Substitutions in a minibinder against the molybdopterin synthase sulfur carrier subunit

The binder covered a largely hydrophobic patch of beta strands on the molybdopterin synthase sulfur carrier subunit, along with the more polar loops around it. It was an 83-residue minibinder that laid two helices across this surface. All structures and effects described here were computed, and none was measured experimentally.

Target sequence: MHVVVKLFAQYREGRFKVEERNYAIGTTAQMVIDLLELESVSPLGVLMVNNKHVEPSYCLQEGDVIALFPKVGGG

Starting binder: NSSSSSSEEARKLLEKIIDKIEDLPELLQILIDEVEDAVKNGASPAEMRKLTRNIRYTIGNMKDYLKVIKKEFKEFLRLLAKQ

The predicted pose of the binder on its target:
Amino acid sequence: MHVVVKLFAQYREGRFKVEERNYAIGTTAQMVIDLLELESVSPLGVLMVNNKHVEPSYCLQEGDVIALFPKVGGG
Amino acid sequence: NSSSSSSEEARKLLEKIIDKIEDLPELLQILIDEVEDAVKNGASPAEMRKLTRNIRYTIGNMKDYLKVIKKEFKEFLRLLAKQ
Repeated sequence: MHVVVKLFAQYREGRFKVEERNYAIGTTAQMVIDLLELESVSPLGVLMVNNKHVEPSYCLQEGDVIALFPKVGGG
Repeated sequence: NSSSSSSEEARKLLEKIIDKIEDLPELLQILIDEVEDAVKNGASPAEMRKLTRNIRYTIGNMKDYLKVIKKEFKEFLRLLAKQ
């Protein structure tokens, strides 16, 4: 199953901006977040698939575009 | 590892700043697309309330993102002043 992954802000550092990834059927948005180890960098801020907000439990579909934006702390 | 390393540091910081600046119009376009889709699909009052909450949350993240950009730009200016 092919999914386009877009990473924003500090999620990009040491990774990529946009990459096509191949995931098993049944992969959820949360599983992608876990596989990329994004929450070790920063908590999730915005999660969208095909330009719509989804819950982390959303099951990804062939050709989905997932956009992952970290929660940017006040500092 | 010469005196040119602060110029390289400044360039890398500027590239990060530009990347972050470009993220904001992209997020805004995503929000616009989500609103257009909700209108096209005749979203219910409950769906519109959820959409409004999600938009407010996303805008809050964008504001925090702008604060980071401002801090980084001030640091970039500081690095330039050392030239």

Residues below belong to the binder unless marked as the target's. In the starting model, the first helix set L27, I30 and L31 against the patch around target M48 and F69, with acidic side chains reaching toward its rim. The second helix ran from target H53 past V46 to V72. Each mutant was made from the best design so far, the current lead, and compared with it.

The first mutant combined T58→R and K71→H in the second helix. T58 had rested against target V46 and hydrogen bonded to target H53, while binder K71 had no steady partner. On this prediction, the pair would make binding weaker. No reliable bound arrangement emerged, possibly because arginine was too long for the space threonine had occupied.

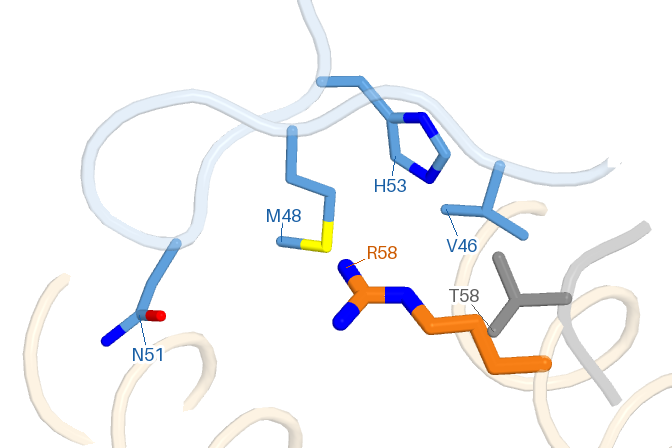
T58→R beside target V46, M48, N51 and H53, with the old side chain gray, the new one orange and target residues blue. Each close-up shows one of several predicted models, with close polar atoms joined by dashes; a bond that most other predictions lack is treated as absent in the text.

Next came D19→E, E26→K and D37→T in the first helix. The original acids had formed salt bridges with target K17, K6 and K52, respectively, and E26 also lay against target F8. Introduced into the current lead, these produced a predicted loss in binding. The complex could not be modelled with confidence. Lysine facing target K6 was a plausible source of repulsion, although the other substitutions may have contributed.

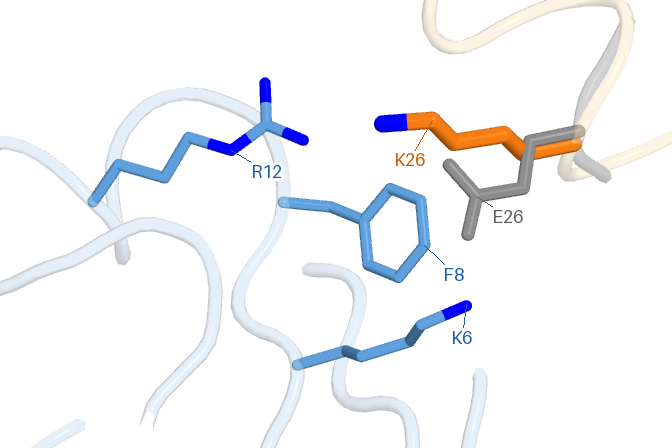
E26→K laid onto the earlier pose, near target K6, F8 and R12.

D19→H and E26→T again replaced the partners of target K17 and K6. Modelled target engagement was reduced relative to the current lead, and the binder's placement was uncertain. Threonine carries no charge, so simply losing the acids may have been costly even without repulsion.

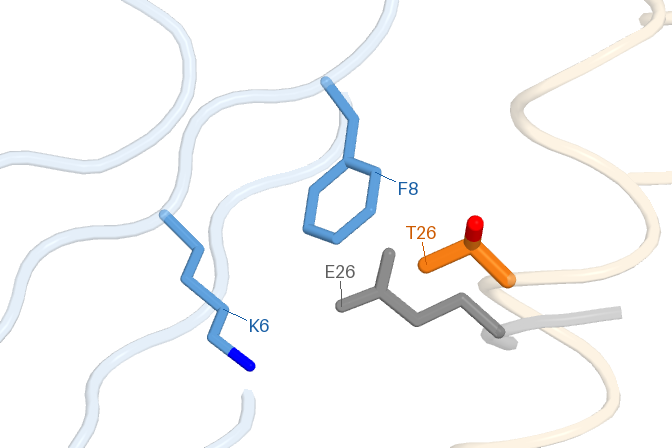
E26→T with target K6 and F8.

Y57→L and V68→F changed the second helix, where Y57 had touched target G45 and hydrogen bonded to its backbone, and V68 had met target V72. With both applied, binding was expected to be reduced. There was no dependable structure to inspect. Leucine cannot make a side-chain hydrogen bond and phenylalanine needs more room than valine, so either could have been responsible.

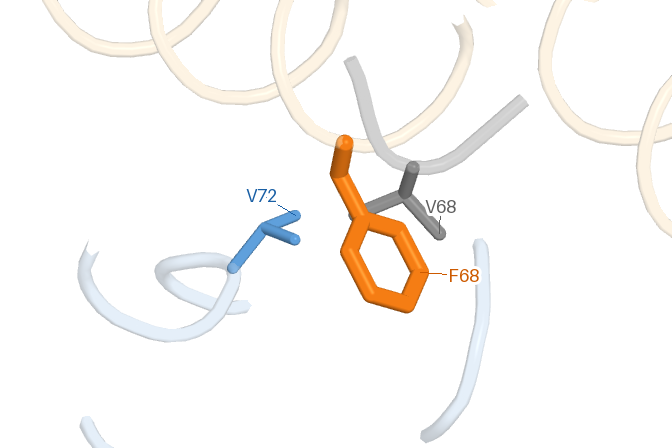
V68→F with target V72.

Y65→R, made alone, replaced a ring that had sat among target A9, F69 and V72. The prediction was for weaker binding, with no well-defined complex. Those target residues are all nonpolar, and a flexible, charged side chain was probably a poor substitute for an aromatic face there.

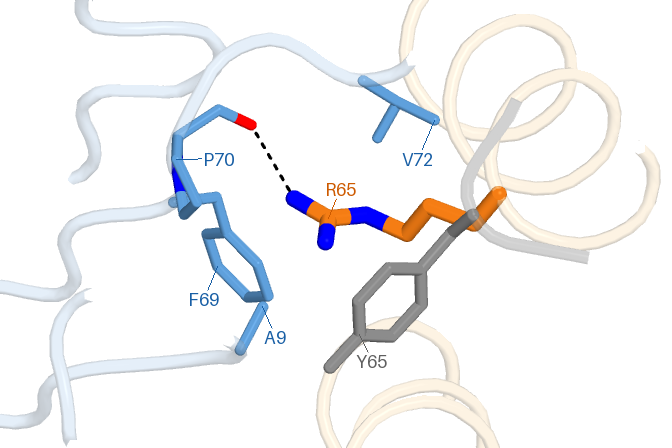
Y65→R among target A9, F69, P70 and V72.

K71→S shortened a binder lysine that had no lasting contact with the target. It produced essentially no net change in computed binding and was not kept. Serine found no partner either. This tolerance suggested that T58→R had been the more damaging half of the first mutant, although histidine was never tested alone.

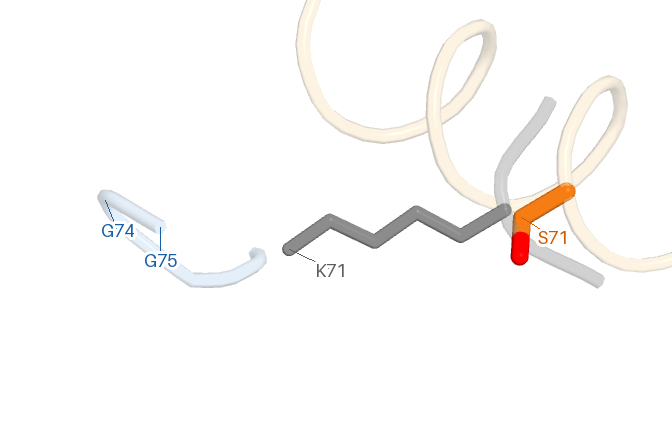
Binder K71→S with target G74 and G75.

E26→F and N54→D changed one residue on each helix. E26 had engaged target K6 and F8, and N54 had leaned on target H53. Predicted engagement fell below that of the current lead, and the binding geometry was unresolved. A phenylalanine might in principle suit target F8, but it could not replace the salt bridge. The aspartate's share remained unknown.

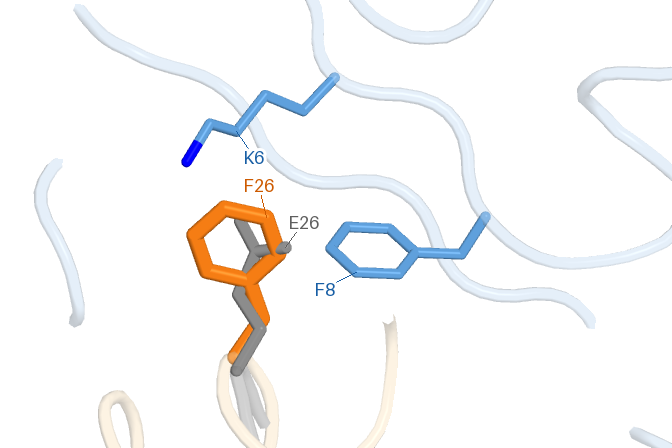
E26→F superimposed on the earlier pose, with target K6 and F8.

N54→D was then paired with L31→D, altering residues that had contacted target H53 and M48, respectively. With these in place, modelled binding was reduced and no convincing pose was found. Burying a carboxylate against methionine would mean shedding water without gaining a charged partner, a likely penalty, though not one tested separately.

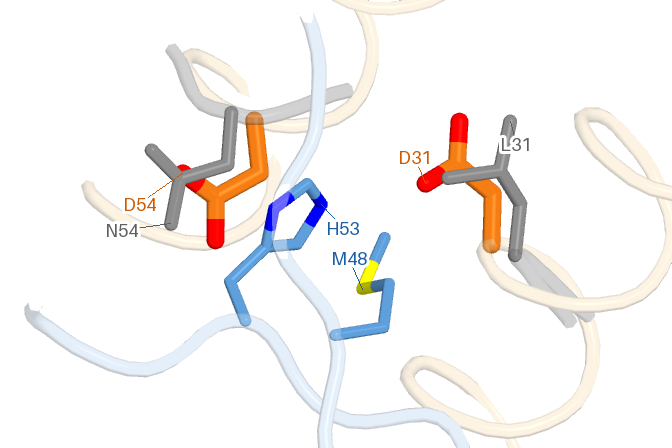
N54→D and L31→D with target M48 and H53.

D33→K replaced a hydrogen bond partner of target N51, and the accompanying Q83→L changed the last residue of the chain, which had no steady contact. On this prediction, the two would make binding stronger, and the mutant became the current lead. K33 lay against target N51, while L83 stayed unengaged. Elsewhere, N61 gained a hydrogen bond to the backbone of target P70 but left target V46, D37 lost its salt bridge to target K52, and V68 lost touch with target V72. These mixed changes did not clearly explain the gain.

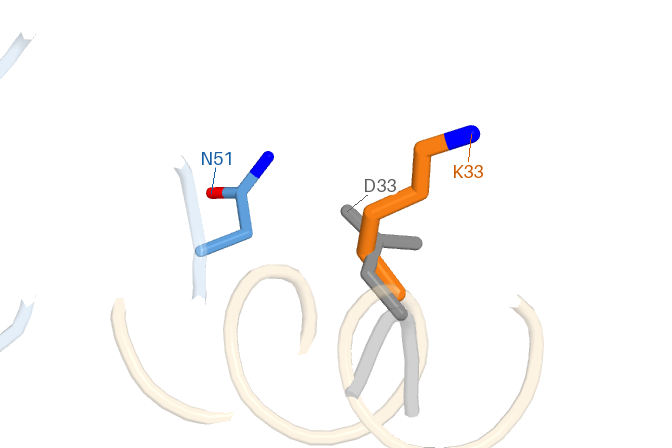
D33→K with target N51.

L27→P and N54→A replaced side chains that had rested on target F69 and H53, respectively. Introduced into the new lead, they produced a large predicted loss in binding, leaving no trustworthy pose. Proline lacks the amide hydrogen that a helix needs, so it may have distorted the first helix right over the hydrophobic patch.

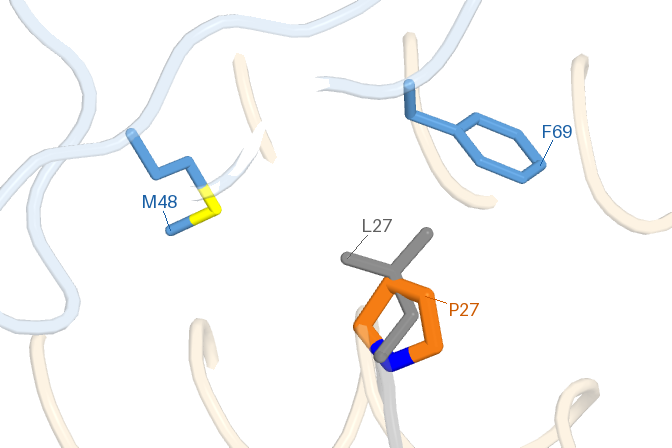
L27→P laid onto the earlier pose, with target M48 and F69.

I30→V and K33→R came next. I30 had touched target M48 and N51, and K33 had shared the latter. Computed engagement was far below that of the current lead, and the binder could not be placed reliably. Valine may have covered less of the patch, but the contacts did not explain so large a drop from two conservative substitutions.

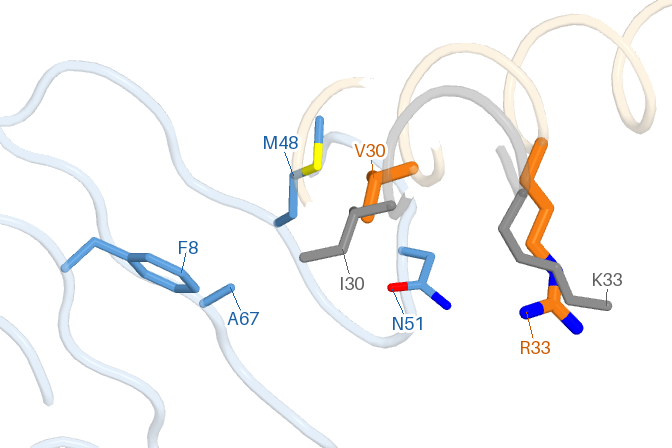
I30→V and K33→R with target F8, M48, N51 and A67.

N61→V replaced an asparagine that had hydrogen bonded to the backbone of target P70 and V72. With it applied, predicted binding was enhanced, and the substitution was carried forward. V61 settled against target V46 and F69, and V68 regained target V72. A compact hydrophobic group was apparently worth more here than hydrogen bonds that had to compete with water.

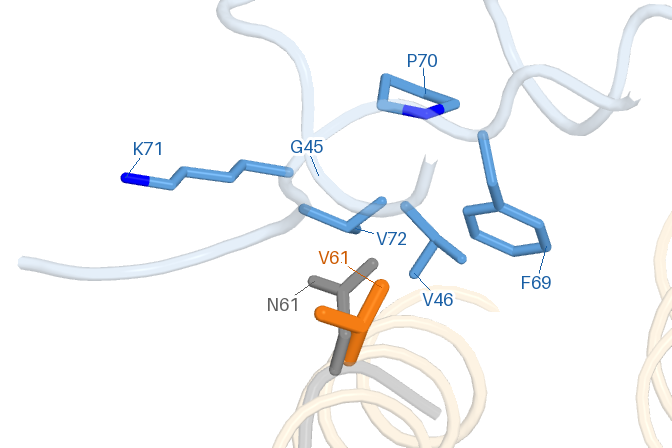
N61→V with target G45, V46, F69, P70, K71 and V72.

Another mutant combined E34→Y, D64→M and E72→N. E34 had contacted target M48, N51, K52 and H53, hydrogen bonding to both the backbone and side chain of that histidine. D64 had only grazed target V72, and E72 had no regular partner. The calculation indicated much weaker binding, without a credible bound structure. Losing the glutamate's hydrogen bonds seemed the likeliest cause.

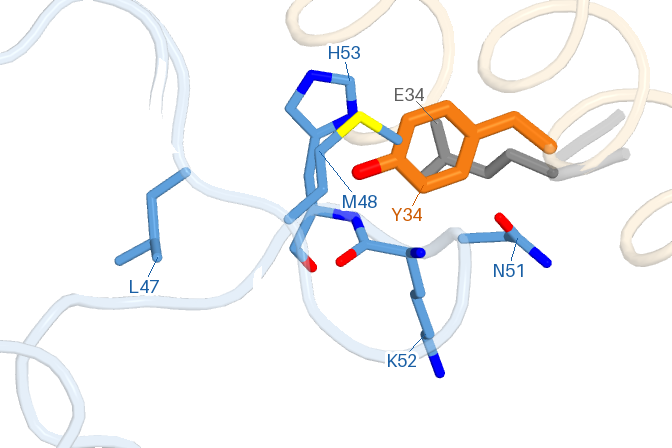
E34→Y overlaid on the earlier pose, with target M48, N51, K52 and H53.

I30→T put a hydroxyl where isoleucine had met target M48 and N51. It left predicted binding about the same, so the current lead kept I30. Threonine retained both contacts and hydrogen bonded to target N51, and Y65 gained a bond to the backbone of target P70. However, L31 and E34 lost contact with target M48, and D19 lost a backbone hydrogen bond with target R12. The gains and losses may have cancelled.

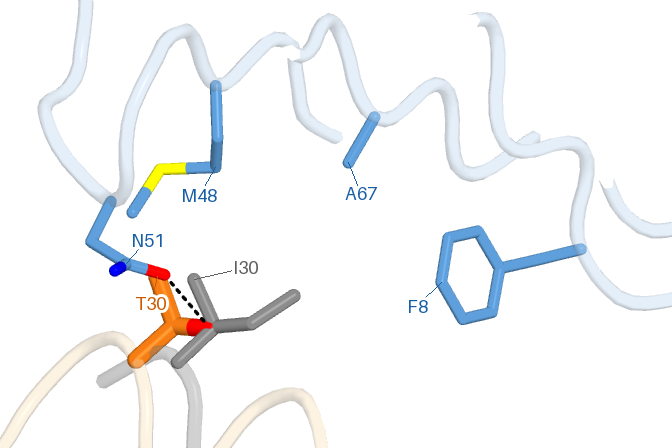
I30→T with target F8, M48, N51 and A67.

E34→H and D64→L replaced the glutamate bonded to target H53 and the aspartate at the edge of target V72. Modelled engagement was greatly reduced. H34 still touched target N51 and K52 but no longer held target H53, while L64 merely brushed target V72. Target F69 gained I30 as a neighbor and lost Y65. The missing hydrogen bonds again pointed to position 34, without isolating it.

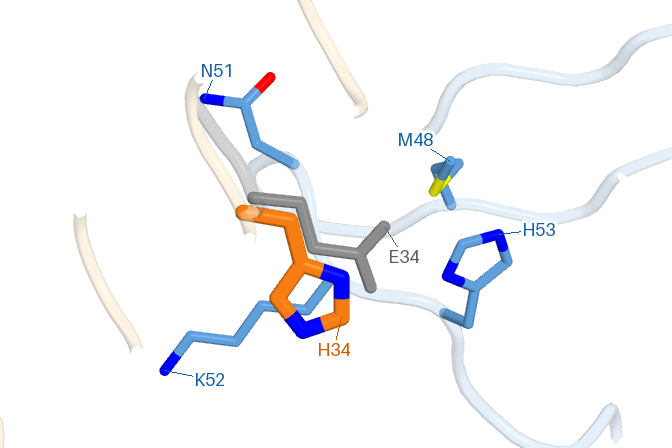
E34→H with target M48, N51, K52 and H53.

D19→K, V61→M and D64→M were made together. In the current lead, D19 had a salt bridge and a backbone hydrogen bond with target R12, V61 touched target V46 and F69, and D64 skimmed target V72. With all three applied, binding was expected to fall sharply. K19 touched target R12 without either bond. M61 spread over target G45, V46, K71 and V72 but missed F69, and M64 reached target V72 and G73. The wider coverage probably could not offset adjacent positive charges and the lost aromatic contact.

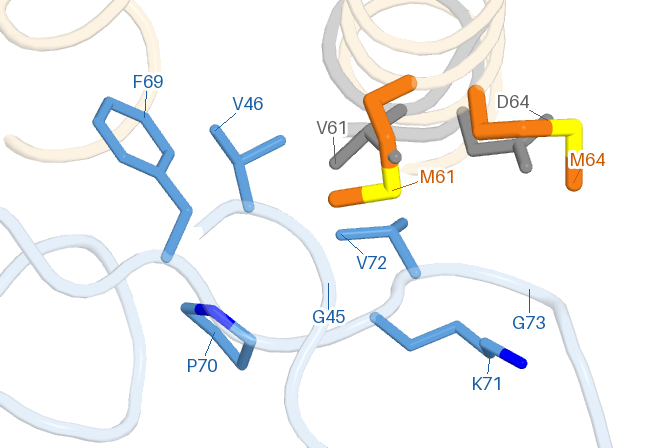
V61→M and D64→M with target G45, V46, F69, K71, V72 and G73.

L31→F, D64→Y and Y65→D changed, in turn, a contact with target M48, a marginal one with target V72, and the ring among target A9, F69 and V72. On this prediction, the set would make binding much weaker. No pose was well supported. As with arginine, a charge at position 65 probably suited its nonpolar surroundings badly, and the two new rings may have added crowding.

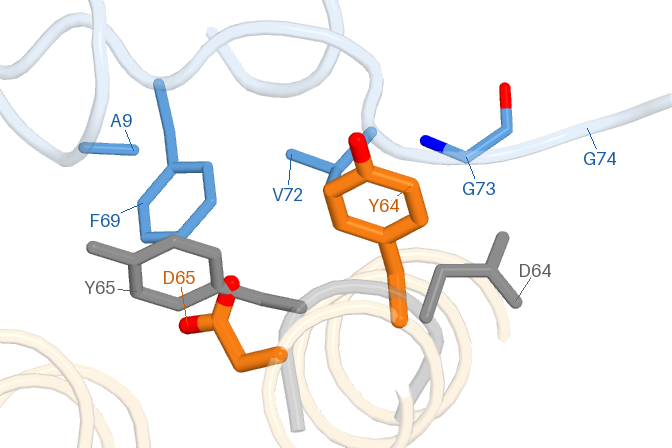
Y65→D and D64→Y laid onto the earlier pose, with target A9, F69, V72, G73 and G74.

E34→K, N54→Y and T58→W replaced three residues that had all contacted target H53, with E34 and T58 hydrogen bonding to it. Introduced into the current lead, they produced a large loss in computed binding and an ill-defined complex. A reversed charge and two bulky rings likely dismantled the fit around that histidine.

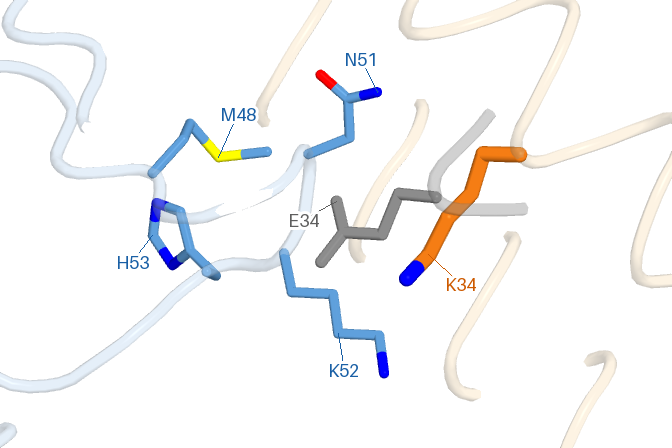
E34→K with target M48, N51, K52 and H53.

I30→M, T58→S and Y65→F spanned both helices. I30 had touched target M48 and N51, T58 had met target V46 and H53, and Y65 had covered target A9, F69 and V72. Predicted engagement improved relative to the current lead, and all three were kept. M30 additionally reached target F8 and A67, S58 preserved threonine's contacts and hydrogen bond, and F65 added target P70 and K71. D23, L27 and Y57 also picked up target F69, V46 and K71, respectively, while D19 lost its backbone bond with target R12 and E34 left target M48. Fuller nonpolar packing was a reasonable explanation, but no single substitution could take the credit.

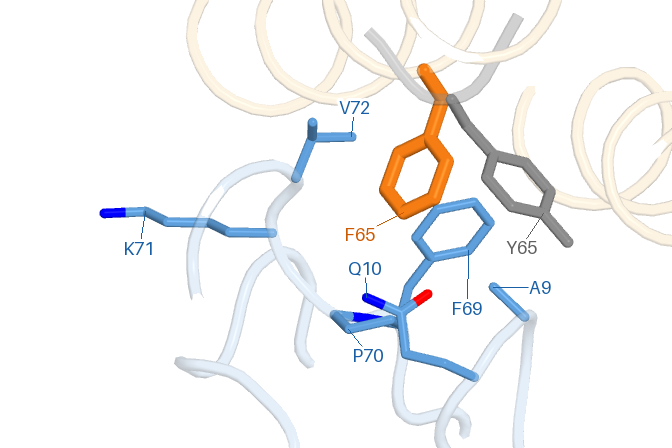
Y65→F with target A9, Q10, F69, P70, K71 and V72.

That mutant was the best design overall, with predicted binding far better than at the start. It carried I30→M, D33→K, T58→S, N61→V, Y65→F and Q83→L.

Final binder: NSSSSSSEEARKLLEKIIDKIEDLPELLQMLIKEVEDAVKNGASPAEMRKLTRNIRYSIGVMKDFLKVIKKEFKEFLRLLAKL

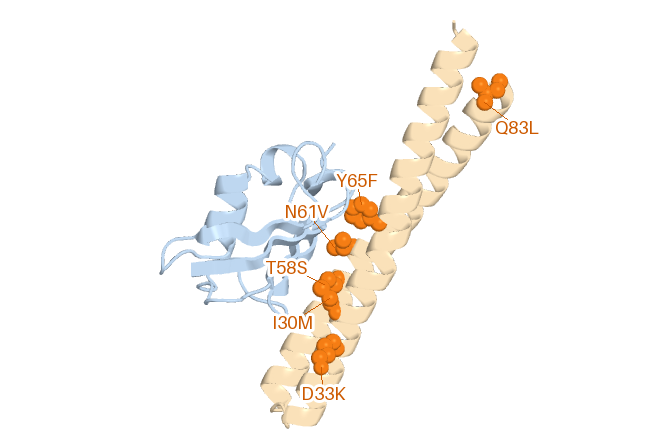
The whole final complex, with the target pale blue, the binder pale orange and side chains that differ from the start shown as orange spheres.

For this target, the predictions favored a nonpolar center over target F8, V46, M48 and F69, supplied by leucines at binder positions 27 and 31, methionine at 30, a compact valine at 61 and an aromatic ring at 65. Only the valine's benefit was shown in isolation, and position 30 also tolerated threonine. Around that center they favored matched polar groups: an acid at 26 for target K6, and glutamate at 34 with a small hydroxyl residue at 58 for target H53. The best model also kept D23 paired with target R12, Y57 bonded to the backbone of target G45, and K33 against target N51, although D23 was never varied.

The predictions disfavored charge at 65 and, on evidence from combined substitutions, charge at 31, proline at 27, bulky residues at 58 and loss of the glutamate at either 26 or 34.